Side-chain swaps in a minibinder against an Acinetobacter BLUF protein

The target is a BLUF domain-containing protein from Acinetobacter.

Target sequence: MESVRLLYVSKIKNIDSNLKKDLIKILDEAVDFNYRNDIRGVLYYGHGYFVQCLEGQKHTIDDLFYNKIVKDERHINCEILYYTQCENQFFSQWSMKFSPINQNISDFFMKYHLEEFNPYLLTAETVEKFVSVLAGEPEYDVQAYVS

Starting binder sequence: MSEEVKEFIKELLEKSVEILKGRGVEVTPEEVDKELRKLLPERPLNDEEIVAAYLSAFSEFDGAQILRVKALKKELEEAQ

Modelled complex:
Amino acid sequence: MESVRLLYVSKIKNIDSNLKKDLIKILDEAVDFNYRNDIRGVLYYGHGYFVQCLEGQKHTIDDLFYNKIVKDERHINCEILYYTQCENQFFSQWSMKFSPINQNISDFFMKYHLEEFNPYLLTAETVEKFVSVLAGEPEYDVQAYVS
Amino acid sequence: MSEEVKEFIKELLEKSVEILKGRGVEVTPEEVDKELRKLLPERPLNDEEIVAAYLSAFSEFDGAQILRVKALKKELEEAQ
């Protein structure tokens, strides 16, 4: 049985007065589905961008991404930045996070100079660190352990 | 807090009760709101922050704490 962790980024299609209703509908659709299918992770929204990291069985995650997420009309330019087989669980549940509230995520964008909080600027090196931030774990500096 | 945000919170709480009922957890909107408020930042929040905070809090809330309290109460009653 193979578990995977997938991170994608996307851009909200329309910023309008219905954003709150879209977010409630996402919650209604995702919370129960992810719970029932043992899907863990975080959906982050900030500054017109979505970032989601999904963790679970490969078949389940692949089906969710390619048959539902990519086809969702509420966002565009959906792009996978990170996809790996995982040996350990980073996320205990699925949750939503937001730029006005989850300051540690905003701080990451500033620390790594991701202009205008643009997640498409994540690189292979920084995206792995960002996954840890989404899970609520601090970044590790290997040299700090030597001191 | 605007009336629009108040209606948002009401709608969220109603959706929350429906989801939890589907998991076999019988709660009221007031019980859910009480637990969600414990997860909110302790600082003043503007309307945008309130919306985000409630969404985030509920996404992390599965009703387990309410169920644990109810199960413990039932166990104590059966020990009488």

All structures and binding effects here are model predictions, and experiments might show something different.

What does L12W do to the starting design, which serves as the template until a variant outranks it? Leu12, in the binder's first helix, only grazes target Leu27. Predicted affinity decreases, and the swap is dropped. Trp12 does rest against Leu27, but nearby contacts shift, and binder Glu11 and Leu55 lose target Ile24 and Leu23, respectively. The bulky ring may disturb more packing than it adds.

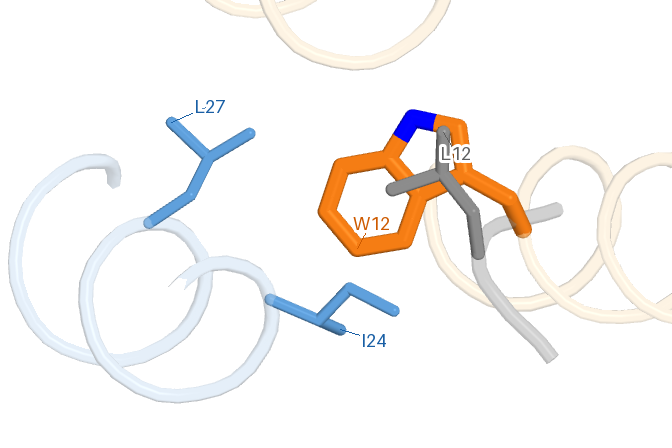
L12W is shown with target Ile24 and Leu27, the old side chain in gray, the new one in orange and the target residues in blue. Throughout, dashed lines are the polar contacts of just the one model drawn; the text goes by what most predictions agree on, which may be fewer bonds.

How does E11N fare? Glu11, also in the binder's first helix, lies against target Ile24. The variant ranks far lower than the template. Asn11 makes no lasting contact with the target, perhaps because it is too short to reach Ile24.

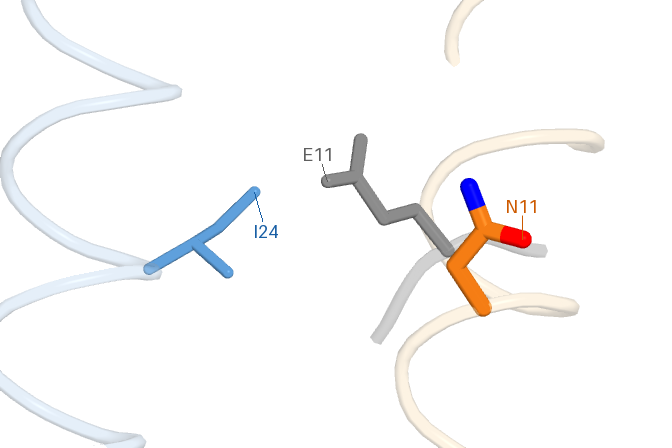
E11N is shown with target Ile24.

What if the same glutamate, resting on target Ile24, becomes lysine through E11K? This is a much poorer predicted binder, so Glu11 stays. Lys11 also fails to settle on the target, although binder Glu60 gains a salt bridge to target Lys97. Lysine is long, so reach alone cannot explain both rounds, and the negative charge that both swaps remove probably matters.

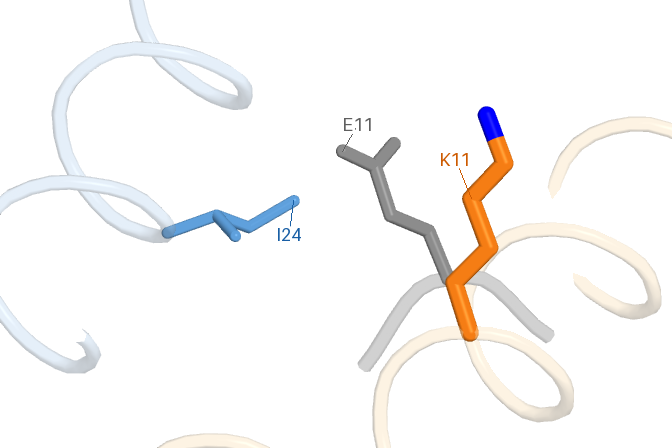
E11K is shown with target Ile24.

What comes of E49L, in the binder's third helix? Glu49 leans on Ile101, in a target loop. Predicted affinity decreases sharply, and the template is unchanged. The complex cannot be modelled with confidence, so there are no reliable contacts to explain the loss.

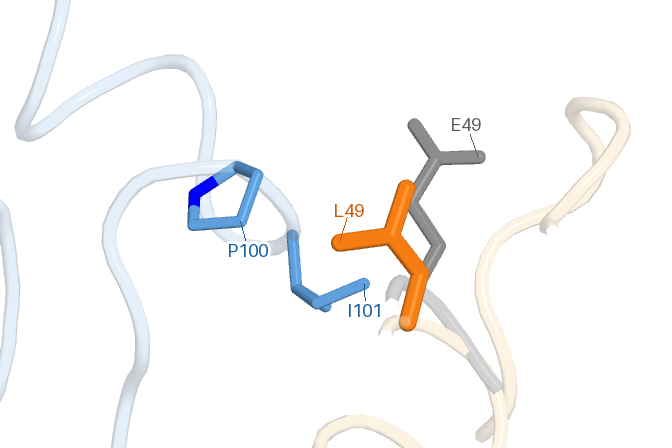
E49L is shown with target Pro100 and Ile101.

How does the design respond to F58A? Phe58, in the binder's third helix, presses against target Leu27. The swap is predicted to improve binding greatly, and this variant becomes the template. Ala58 hardly reaches Leu27, but binder Ile19 now meets target Val31, and binder Leu55 meets target Ile24. The large ring may have been propping the surfaces apart, so that a methyl group lets the binder sit closer to the target helix.

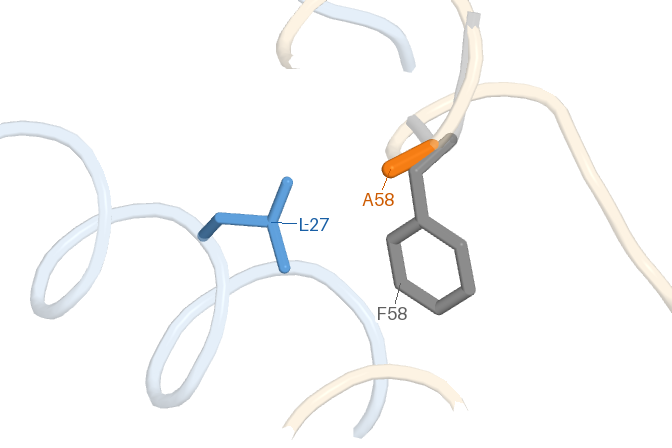
F58A is shown with target Leu27.

With Ala58 in place, what does E60A do? Glu60, in the binder's third helix, touches Ser95 on a target strand. The ranking is about the same, and the swap is not kept. Ala60 makes a backbone hydrogen bond to target Gln93, a kind of contact that needs no particular side chain.

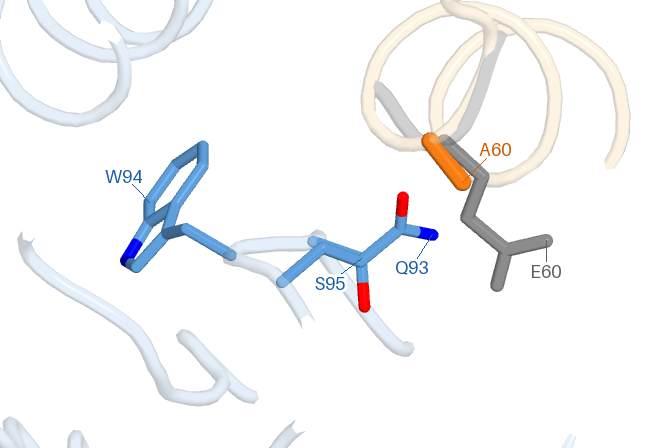
E60A is shown with target Gln93, Trp94 and Ser95.

What is the effect of F8E? Phe8, in the binder's first helix, covers target Lys20 and Ile24. The variant ranks lower, so Phe8 remains. Glu8 touches both residues and forms a salt bridge with Lys20, but binder Glu4 loses its own bridge to that lysine, and binder Glu49 leaves target Ile101. A charged group is probably a poorer cover than an aromatic ring for isoleucine and the hydrocarbon stem of lysine.

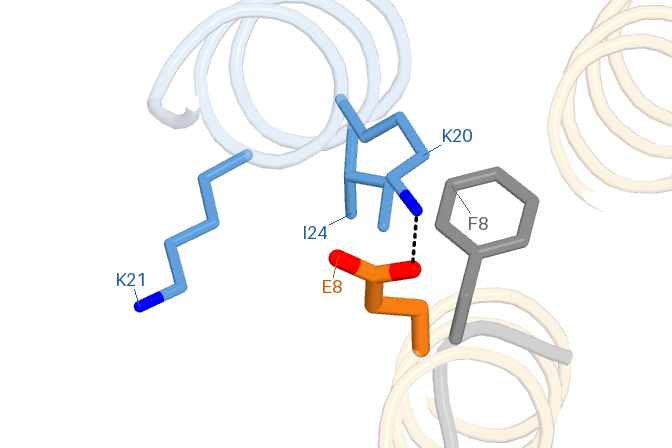
F8E is shown with target Lys20, Lys21 and Ile24.

Where does V27I rank? Val27 sits in a binder loop and has no persistent contact with the target. The variant comes out about level with the template and is set aside. Ile27 finds no partner on the target either, which likely explains why the extra carbon counts for little.

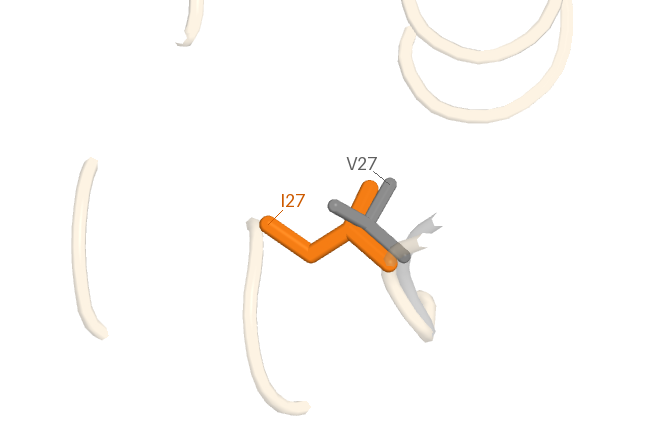
V27I is shown, with no target residue near enough to draw.

What happens with S56E? Ser56, in the binder's third helix, hydrogen-bonds to the backbone of target Met96 and touches target Phe98. Predicted affinity is essentially unchanged, and the template keeps serine. Glu56 lies along target Met96, Lys97 and Ile101 and hydrogen-bonds to target Asn102. The backbone bond disappears, as does the contact of binder Ala53 with Ile101, so gains and losses may cancel.

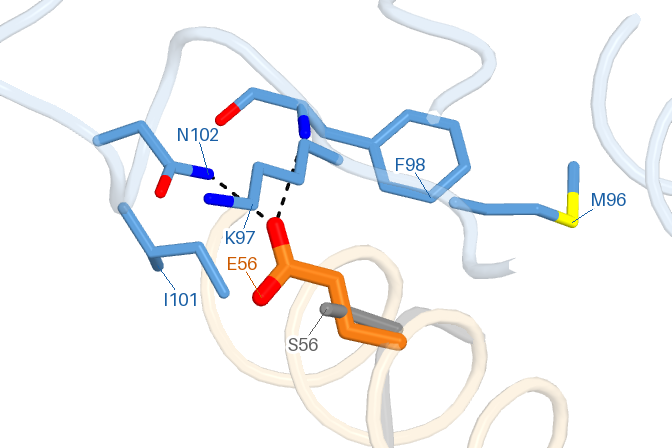
S56E is shown with target Met96, Lys97, Phe98, Ile101 and Asn102.

How does E4D compare? Glu4, early in the binder's first helix, forms a salt bridge with target Lys20. The variant is about as good a predicted binder as the template, which stands. Asp4 preserves the bridge, so the shorter acid appears to do the same job.

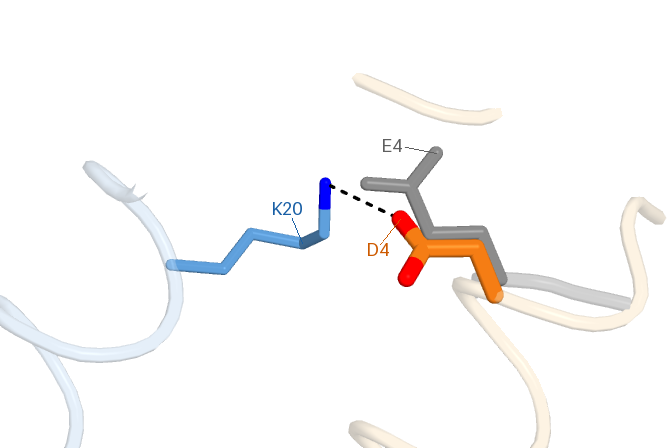
E4D is shown with target Lys20.

What about S56T, at the serine that meets target Phe98 and bonds to the backbone of target Met96? This round leaves the ranking much as it was, and Ser56 stays. Thr56 retains the hydrogen bond but not the Phe98 contact. Taken with the glutamate result, this suggests that the position accepts several polar arrangements.

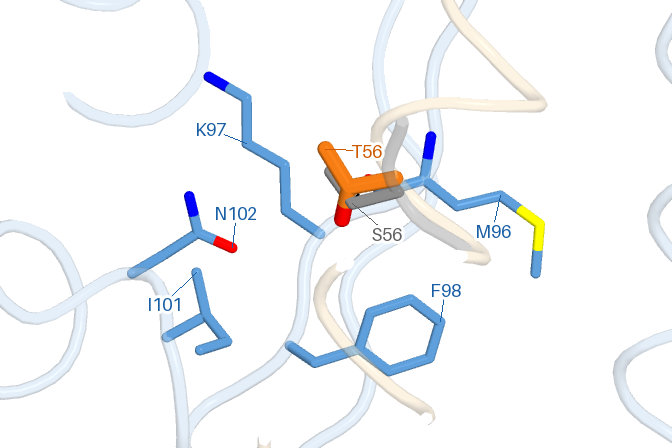
S56T is shown with target Met96, Lys97, Phe98, Ile101 and Asn102.

What follows from A52L? Ala52, in the binder's third helix, sits against target Phe98 and Ile101. The swap is predicted neither to improve nor to impair binding appreciably, and it is not adopted. Leu52 keeps Phe98 and exchanges Ile101 for target Pro100, while the binder's first helix adds contacts with target Lys20 and Ile24. There seems to be room for a larger side chain, but no clear reward.

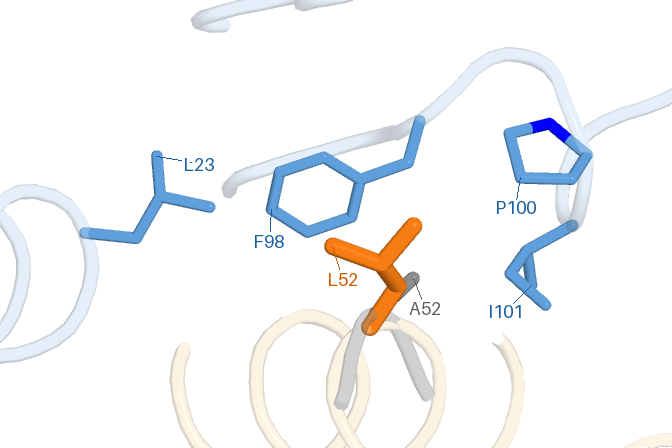
A52L is shown with target Leu23, Phe98, Pro100 and Ile101.

What does E4S do to a template whose Glu4 pairs with target Lys20? Predicted affinity holds about steady, and Glu4 is retained. Ser4 only brushes the lysine and cannot form a salt bridge. That bridge therefore seems to contribute little, as is common for charge pairs exposed to water.

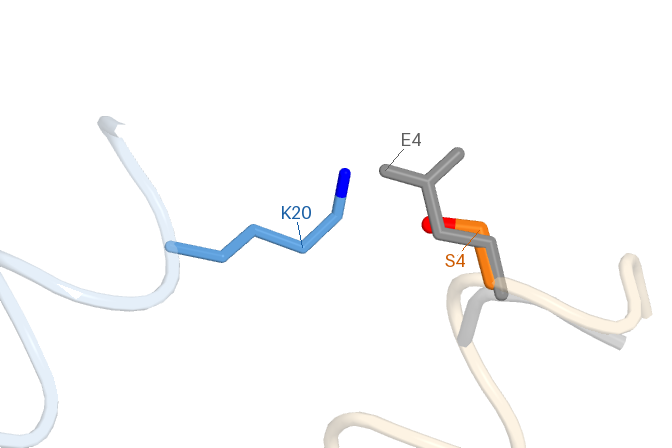
E4S is shown with target Lys20.

How does D62L turn out? Asp62, in the binder's third helix, has no stable contact with the target. Predicted affinity increases, and the swap joins F58A in the template. Leu62 rests on target Leu27. Binder Leu12 moves from Leu27 to target Ile24, which binder Lys15 also meets, while binder Ile19 shifts from target Val31 to Asp28 and binder Arg23 leaves target Tyr35. The likely benefit is a nonpolar partner for Leu27, one helical turn from the position where phenylalanine seemed too bulky.

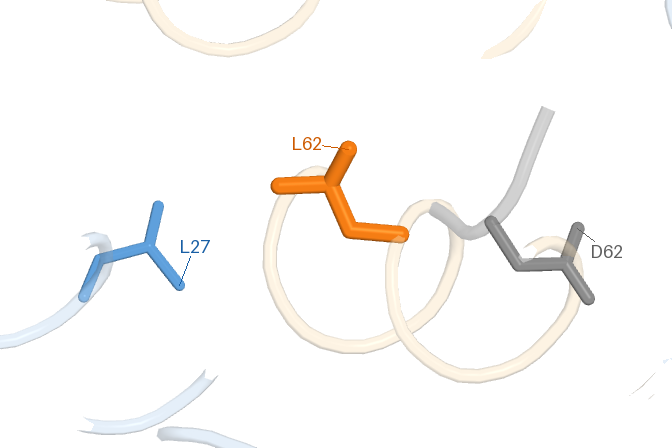
D62L is shown with target Leu27.

What does E26T bring to this template? Glu26 lies in a binder loop without a regular partner on the target. The variant ranks about equally and is not carried forward. Thr26 does not engage the target either, so the position probably has little bearing on the interface.

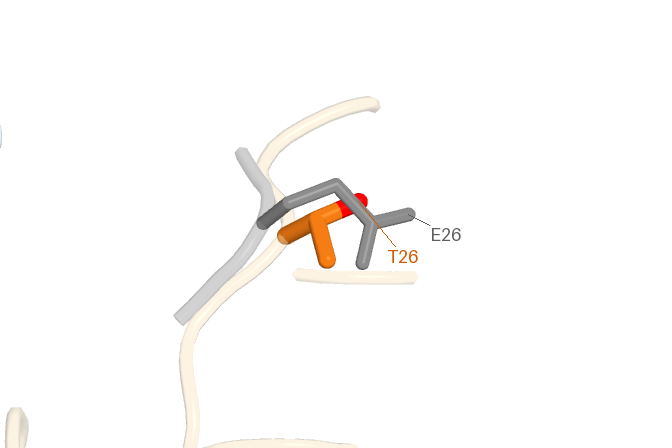
E26T is shown, with no target residue near enough to draw.

What results from E60N? In the current template, binder Glu60 makes a backbone hydrogen bond to target Gln93. Predicted binding is much the same, and the template stands. Asn60 keeps that bond, which suggests, as alanine did, that the side chain here is of minor importance.

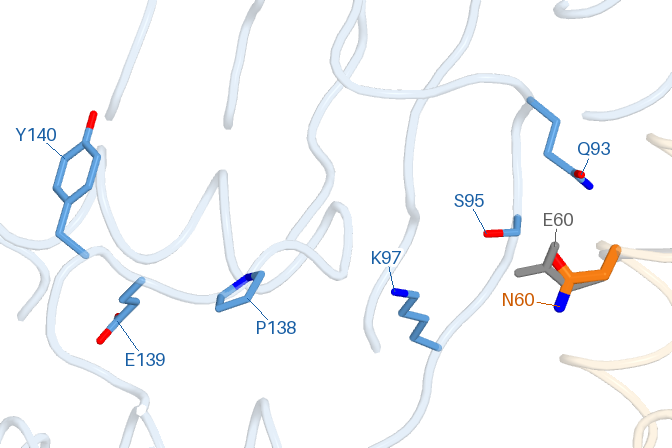
E60N is shown with target Gln93, Ser95, Lys97, Pro138, Glu139 and Tyr140.

The best design overall is F58A+D62L, a far better predicted binder than the starting design, with a confidently modelled interface.

Its sequence is: MSEEVKEFIKELLEKSVEILKGRGVEVTPEEVDKELRKLLPERPLNDEEIVAAYLSAASEFLGAQILRVKALKKELEEAQ

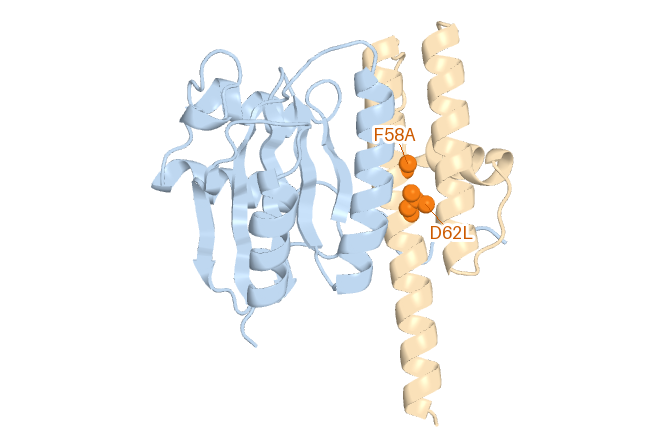
The whole final complex is shown with the target in pale blue, the binder in pale orange and the side chains changed by F58A+D62L as orange spheres.

The predictions favor a binder that covers the nonpolar face of the target helix without crowding it. Binder Phe8, Glu11, Leu12 and Lys15 surround target Ile24, binder Leu55 meets target Leu23 and Phe98, and binder Leu62 covers target Leu27. Among the residues compared, the preferences are an aromatic ring at binder position 8, glutamate at 11, leucine at 12 and 62, and a small side chain at 58. Matching charges border this patch, with binder Glu11 paired to target Lys21 and binder Lys15 to target Asp28.

Along the target's strand and the following loop, binder Ser56 and Ser59 hydrogen-bond to the Met96 backbone, while binder Glu48, Glu49, Ala52 and Ala53 lie against the stretch from Phe98 to Ile101. Binder Ile66, Leu67 and Lys70 also reach target Tyr35, though no swap tests them.

The swaps tried at binder positions 4, 26, 27, 52, 56 and 60 make little predicted difference. What the predictions disfavor is a bulky ring at 12 or 58, an acid at 8 or 62, leucine in place of Glu49, and the loss of Glu11.